# Reading an interface one side chain at a time: a minibinder for an archaeal protein

The target is an archaeal polymerase nucleotidyl transferase domain-containing protein, or possibly one domain of it: MEVIKQRERKRIEIIKAARKWVTDLNFRVSAILIGSYARGDFNLWSDVDILLISDTFKGNPLDRLKTLDPPAGFQIIPISMEEFKILLRRKDILAEEALRHGVILRDDLQIGTTS

The starting design is a helical minibinder of 94 residues: MNFSIKELKKIAKEMQKEAKKYKKNDLYEFGYEAGKRKAKQNAERVSSEHVAYFVQKFRRAKKEGNTIIAIIAVHYAIELLKALIKKKEKNGEN

Modelled complex:
């Protein structure tokens, strides 16, 4: 019982920190928490996996990552809106997991309102 | 959990072989650089549990067909393995 409450407090703390960081981004973006913190099966070593989706991204994901300054422990996956649409059309597991277990942190592109 | 240097070297060879399968993927360099940066951030506190977690994250992502996560995880696992081996060798561990 006490361990379950401590894990939930940790997850809430992580979501709050992730939401603060993505809210402070100064461009049009949707952000979805994915991975173990989204599913709830995280441990001490889990990174905070965040899918960033933006119609303003140019270049490849490494180029996009270089323009960002995420906190330590955050794993940012920066994809374009067009790339995300391709993943959805193909029923790619990354996109399906984001929709099934993802926690919407910010949603400028309104990805979470049309499914 | 406490992997020996011999076990860690065997796992490292396996992960390097797996990573090479992604060389033609556009995300290969992203995963390599992301993994290298994260390992640098965690080098002082790396442990067998830390290594095992990211090896397992890679294997899950590979099995699920989650290529983006697989490339990131395998490179991070490789760099953590290198760091842990180096740490154990400096400490005179087996």
């Amino acid at each position: 019982m006490e361990v379950i409450k401590q894990r939930e407090r940790k997850r809430i703390e992580i979501i709050k920190a992730a939401r603060k960081w993505v809210t402070d981004l100064n461009f049009r973006v949707s952000a979805i928490l994915i991975g173990s913190y989204a599913r709830g099966d995280f441990n001490l070593w889990s990174d905070v996996d965040i899918l960033l989706i933006s119609d303003t991204f140019k270049g490849n994901p490494l180029d996009r990552l270089k323009t960002l300054d995420p906190p330590a422990g955050f794993q940012i996956i920066p994809i374009s809106m067009e790339e995300f649409k391709i993943l959805l059309r193909r029923k790619d597991i990354l996109a399906e997991e984001a929709l099934r277990h993802g926690v919407i942190l910010r949603d400028d592109l309104q990805i979470g309102t049309t499914s | 959990m406490n992997f020996s240097i011999k076990e860690l070297k065997k796992i490292a060879k396996e992960m390097q072989k797996e990573a090479k399968k992604y060389k033609k993927n556009d995300l290969y360099e992203f995963g390599y650089e992301a993994g290298k940066r994260k390992a640098k951030q965690n080098a002082e506190r790396v442990s067998s549990e830390h290594v095992a977690y990211f090896v397992q994250k890679f294997r899950r992502a590979k099995k699920e067909g989650n290529t983006i996560i697989a490339i990131i995880a395998v490179h991070y696992a490789i760099e953590l393995l290198k760091a842990l081996i180096k740490k154990k060798e400096k400490n005179g561990e087996n």

The site on the target has several kinds of surface. Pro61, Leu62 and Leu65 on a helix join Ile77, Pro78 and Ile79 on a strand to form a hydrophobic patch, with Ile93 and Leu94 offering more nonpolar surface. A loop carries Asn43, Trp45, Ser46 and Asp47, and strands contribute the polar Asp49 and Gln75.

All structures and binding outcomes here are computed predictions, and none has been checked by experiment. Each mutant carries one substitution in the binder and is compared with the template, meaning the best design so far.

## 1. Methionine in place of Gln41

Problem: What does methionine do in place of Gln41, on the binder's helix 2?

Solution: It is predicted to impair binding. The glutamine only grazes the target's Ala72 and Gly73, yet the mutant cannot be placed reliably on the target. Such light contacts do not explain the loss.

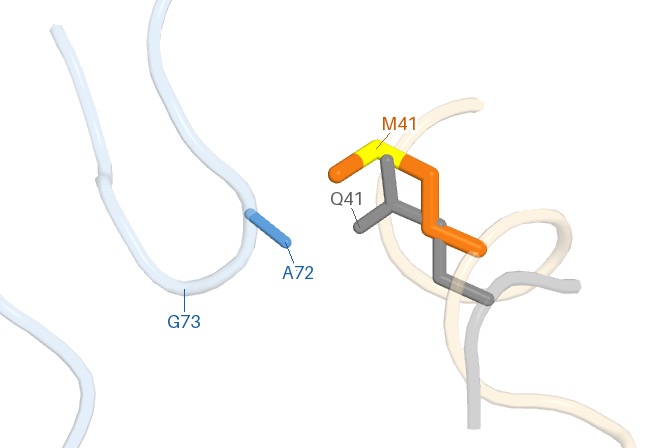
Methionine (orange) in place of Gln41 (gray), with the target's Ala72 and Gly73 in blue. In every panel, a dashed line is a polar contact in that particular model; the text goes by what most predictions agree on, which may be fewer bonds.

## 2. Valine in place of Phe30

Problem: Can valine serve in place of Phe30 on helix 2?

Solution: Predicted affinity decreases sharply. The phenylalanine ring rests against the target's Pro61, Leu62, Leu65 and Pro78, and with valine no convincing complex emerges. Valine is hydrophobic too, but probably too short to cover this patch.

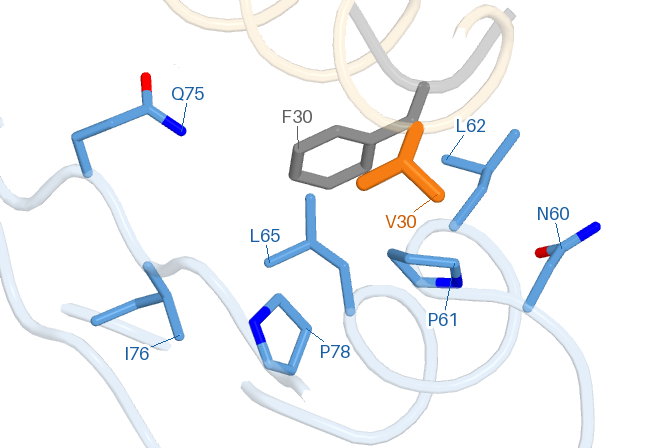
Valine in place of Phe30, laid onto the template's pose, with target residues including Pro61, Leu62, Leu65 and Pro78.

## 3. Leucine in place of Ala12

Problem: How does the design fare with leucine in place of Ala12 on helix 1?

Solution: The substitution is expected to hurt. Ala12 has no lasting contact with the target, so the interface offers no direct reason why the mutant's placement becomes uncertain. The larger side chain may disturb the binder's own packing.

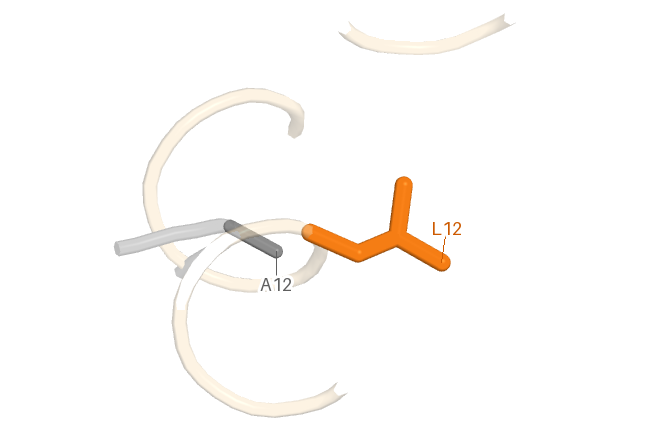
Leucine in place of Ala12, with no target residue near enough to draw.

## 4. Arginine in place of Lys57

Problem: What follows from arginine in place of Lys57 on helix 3?

Solution: The mutant is far inferior by the score. Lysine forms salt bridges with the target's Asp47 and Asp49, whereas the arginine version has no dependable bound structure. Both residues are positive, which suggests that the size and shape of the charged group matter here.

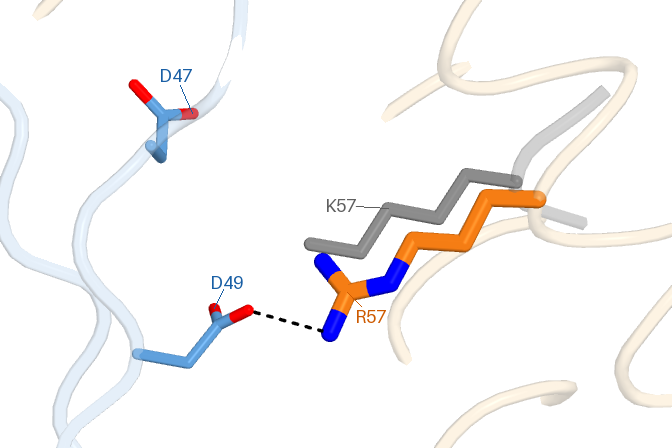
Arginine in place of Lys57, beside the target's Asp47 and Asp49.

## 5. Alanine in place of Glu64

Problem: Does alanine in place of Glu64, on helix 3, make a difference?

Solution: Predicted affinity decreases. Glu64 lies near the target's Glu97, and removing a like charge should ease repulsion, but the modelled complex becomes unreliable. That contact does not account for the result.

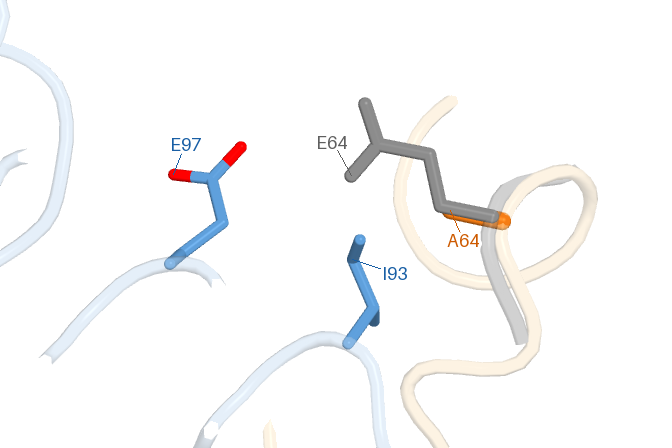
Alanine in place of Glu64, with the target's Ile93 and Glu97.

## 6. Methionine in place of His50

Problem: What happens with methionine in place of His50 on helix 3?

Solution: Predicted binding is about the same, so the template keeps histidine. Either side chain lies against the target's Trp45, whose broad ring seems to accept both a flat partner and a flexible one.

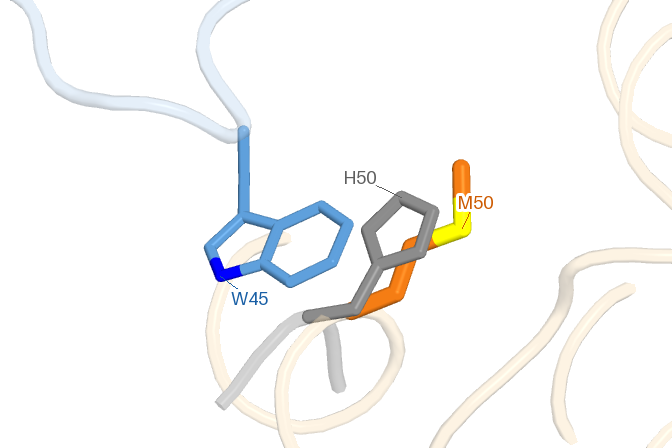
Methionine in place of His50, next to the target's Trp45.

## 7. Tyrosine in place of Ile68

Problem: How does helix 4 take tyrosine in place of Ile68?

Solution: This is predicted to impair binding severely. Isoleucine makes a hydrophobic contact with the target's Ile77, while the mutant finds no well-defined position. A long, rigid ring with a polar tip may fit this space poorly.

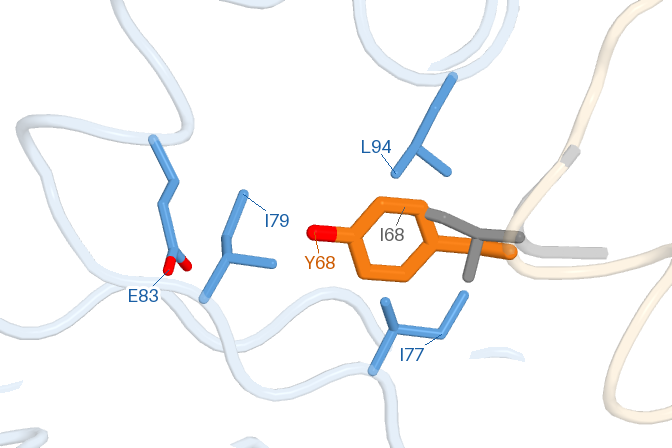
Tyrosine in place of Ile68, with the target's Ile77, Ile79, Glu83 and Leu94.

## 8. Tryptophan in place of Leu27

Problem: What is the effect of tryptophan in place of Leu27 on helix 2?

Solution: Predicted affinity increases greatly, and this mutant becomes the template. Leucine only brushes the target's Pro61, but tryptophan settles against Pro61, Ile77 and Pro78. Its large ring plausibly buries hydrophobic surface that leucine cannot reach.

Elsewhere, the binder's Tyr76 gains a hydrogen bond to target Gln75. Binder Arg60 loses its salt bridge with target Asp41, and binder Ile68 leaves target Ile77.

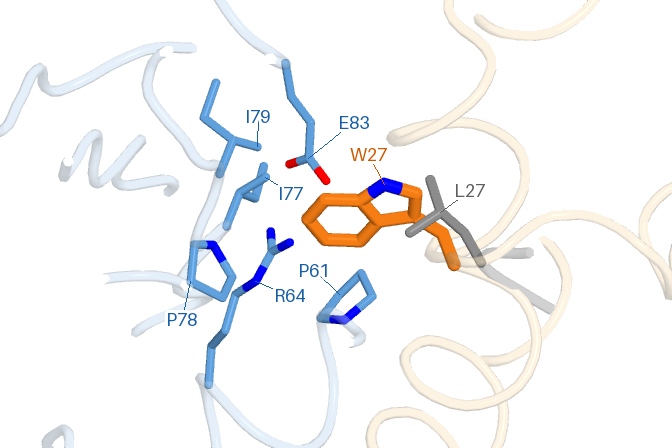
Tryptophan in place of Leu27, with target residues including Pro61, Ile77, Pro78 and Ile79.

## 9. Glutamate in place of Trp27

Problem: At the same position, what does glutamate do in place of Trp27?

Solution: It is expected to hurt badly, and tryptophan stays. Without the ring that covers the target's Pro61, Ile77 and Pro78, there is no trustworthy bound arrangement. Glutamate is smaller and costly to bury, so together with leucine it points to a need for broad nonpolar surface.

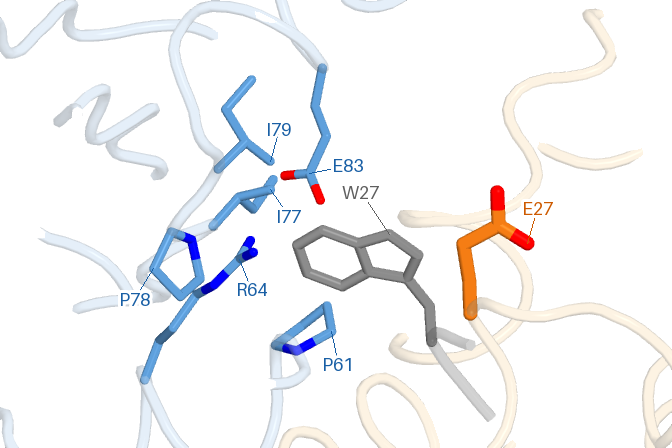
Glutamate in place of Trp27, with target residues including Pro61, Arg64, Ile77 and Pro78.

## 10. Methionine in place of Ile69

Problem: What comes of methionine in place of Ile69 on helix 4?

Solution: The two designs are roughly level by the score, and isoleucine remains. Ile69 touches the target's Leu94, while methionine meets the target's Ile77 instead. One hydrophobic contact appears to be traded for another of similar worth.

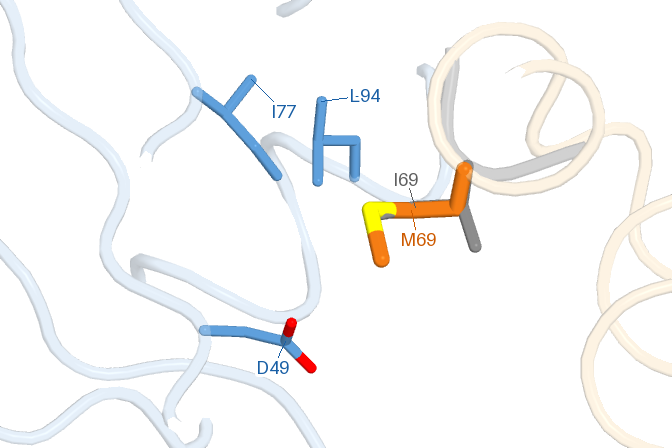
Methionine in place of Ile69, with the target's Asp49, Ile77 and Leu94.

## 11. Histidine in place of Tyr53

Problem: How does histidine perform in place of Tyr53 on helix 3?

Solution: It is predicted to improve binding and is carried forward. Tyrosine lies against the target's Asn43, Trp45 and Ser46, with a hydrogen bond to Ser46. Histidine keeps the Trp45 contact and bonds to Asn43 instead, while the binder's Glu49 also comes against Trp45. A smaller polar side chain may sit more comfortably along this loop.

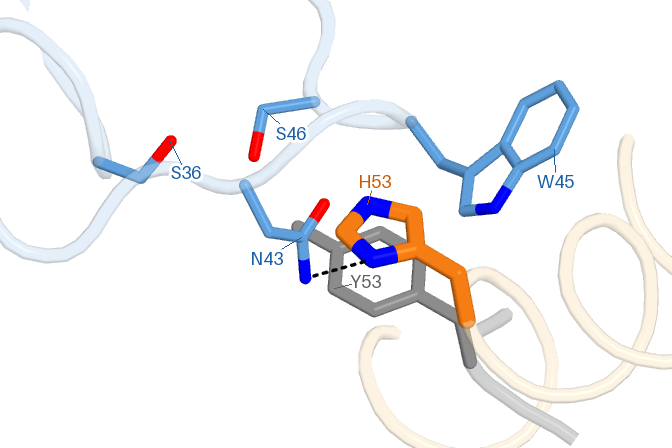
Histidine in place of Tyr53, with the target's Ser36, Asn43, Trp45 and Ser46.

## 12. Tyrosine in place of Lys57

Problem: What if helix 3 carries tyrosine in place of Lys57?

Solution: Predicted affinity decreases, so lysine is kept. The salt bridges to the target's Asp47 and Asp49 give way to glancing contacts with its Asp49 and Gln75, and binder Glu49 comes off target Trp45. Since arginine also fares poorly, this acidic spot seems to favor lysine's combination of charge and slender shape.

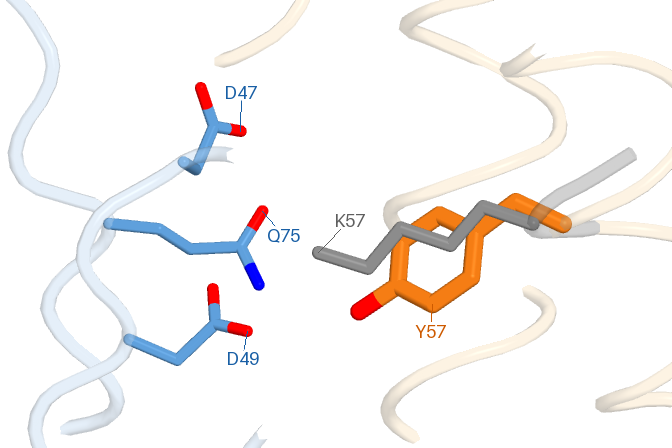
Tyrosine in place of Lys57, with the target's Asp47, Asp49 and Gln75.

## 13. Leucine in place of Glu29

Problem: Does leucine in place of Glu29, on helix 2, change the picture?

Solution: Predicted affinity hardly moves, and the template stands. Glutamate rests on the target's Leu62, which the new leucine only skims, while binder Tyr76 picks up packing against target Gln75. A more hydrophobic residue apparently adds little when it makes so little contact.

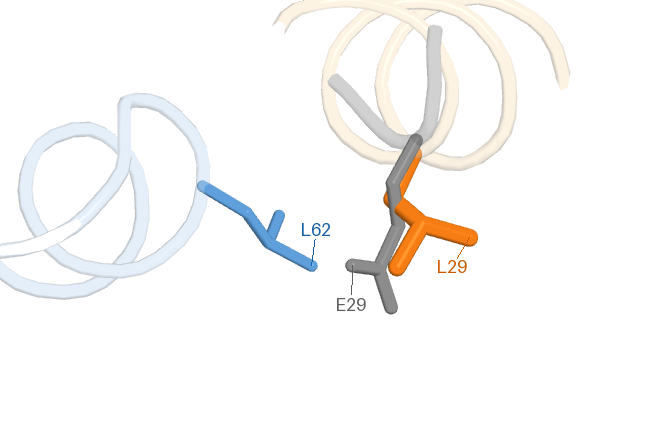
Leucine in place of Glu29, near the target's Leu62.

## 14. Histidine in place of Arg45

Problem: What results from histidine in place of Arg45 on helix 2?

Solution: The substitution is expected to be about neutral and is not adopted. The binder's arginine leans on the target's Trp45, whereas histidine makes no persistent contact. That interaction looks dispensable, perhaps because other binder residues also cover the ring.

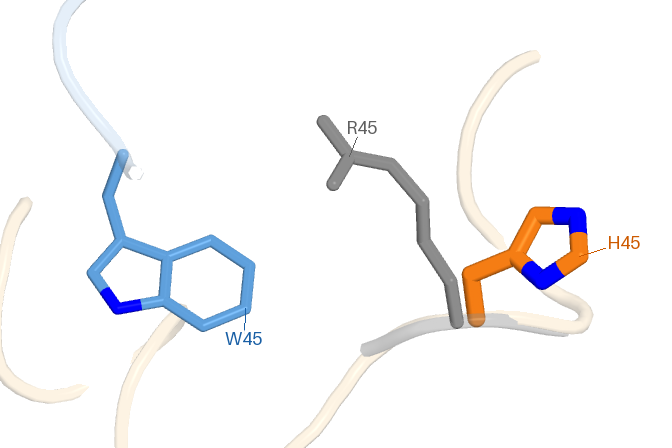
Histidine in place of the binder's Arg45, with the target's Trp45.

## 15. Lysine in place of Tyr76

Problem: How does the design respond to lysine in place of Tyr76 on helix 4?

Solution: The mutant is superior by the score and becomes the template. Lysine preserves tyrosine's hydrogen bond to the target's Gln75 and adds a salt bridge to its Asp47. The likely benefit is an extra positive charge at an acidic site, gained without giving up the existing polar contact.

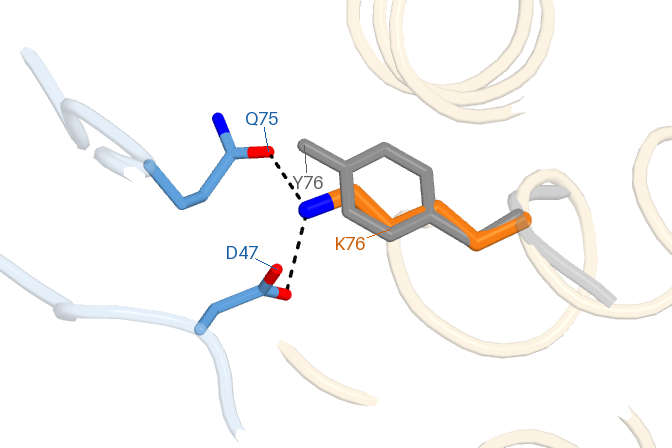
Lysine in place of Tyr76, with the target's Asp47 and Gln75.

## 16. Isoleucine in place of His50

Problem: What does isoleucine do in place of His50 on helix 3?

Solution: Predicted binding is essentially unchanged, and histidine stays. Isoleucine contacts the target's Trp45, as histidine and methionine do, so this position appears tolerant. Binder Trp27 loses touch with target Ile79, at no evident net cost.

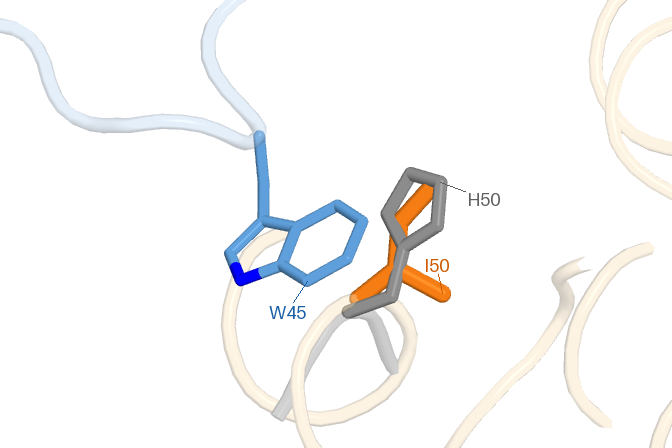
Isoleucine in place of His50, beside the target's Trp45.

## 17. Glutamate in place of Gln41

Problem: How does glutamate fare in place of Gln41 on helix 2?

Solution: It is expected neither to help nor to hurt much, so glutamine remains. Both sit against the target's Ala72, and in the mutant binder Arg37 gains hydrogen bonds to the backbone of target Pro71 and Phe74. Methionine's poorer showing hints that a polar residue suits this position, though it comes from a different template.

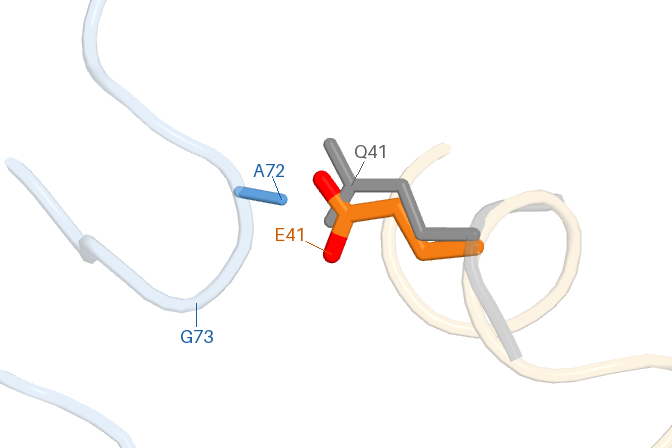
Glutamate in place of Gln41, with the target's Ala72 and Gly73.

## 18. Leucine in place of Glu49

Problem: What is the outcome with leucine in place of Glu49 on helix 3?

Solution: Predicted affinity holds about steady, and the template is retained. Both residues lie against the target's Trp45. Glutamate's methylene groups may already supply the nonpolar surface this contact can use.

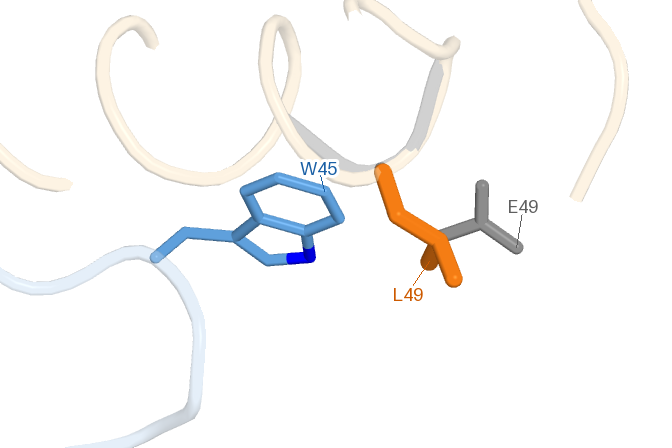
Leucine in place of Glu49, next to the target's Trp45.

## 19. Asparagine in place of His53

Problem: What happens with asparagine in place of His53 on helix 3?

Solution: The mutant is comparable by the score, so histidine is kept. Asparagine retains the hydrogen bond to the target's Asn43 and the packing against its Trp45, adding a bond to the Trp45 backbone but losing the Ser46 contact. Binder Phe30 gains contact with target Leu62, and binder Arg60 meets target Arg39 and forms a salt bridge with target Asp41. These extras bring no clear advantage, and either compact polar residue seems to suit the loop.

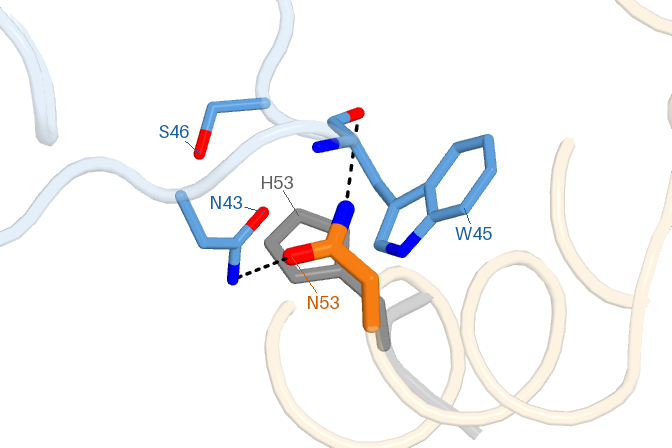
Asparagine in place of His53, with the target's Asn43, Trp45 and Ser46.

## What this target wants from a binder

The best design carries tryptophan in place of Leu27, histidine in place of Tyr53 and lysine in place of Tyr76, and is predicted to bind far better than the start.

Its sequence is: MNFSIKELKKIAKEMQKEAKKYKKNDWYEFGYEAGKRKAKQNAERVSSEHVAHFVQKFRRAKKEGNTIIAIIAVHKAIELLKALIKKKEKNGEN

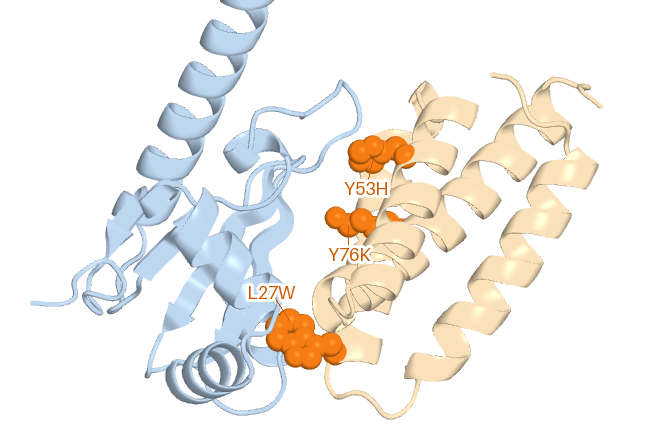
The final complex, with the target in pale blue, the binder in pale orange and the side chains that differ from the start as orange spheres.

Above all, the predictions favor large aromatic side chains at binder positions 27 and 30, covering the target's hydrophobic patch around Pro61 and Pro78. At the acidic site they favor lysines: binder Lys57 pairs with target Asp47 and Asp49, and binder Lys76 reaches target Asp47 and Gln75. Position 53 does best with a compact polar residue, histidine or asparagine, that bonds to the target's Asn43 while touching its Trp45. Binder positions 29, 45, 49, 50 and 69 tolerate the alternatives tried.

The predictions argue against small or charged residues in place of the two aromatics, against arginine or tyrosine at 57, and against tyrosine at 68. They also disfavor leucine at 12, methionine at 41 and alanine at 64, a reminder that a residue with little favorable contact is not necessarily free to change.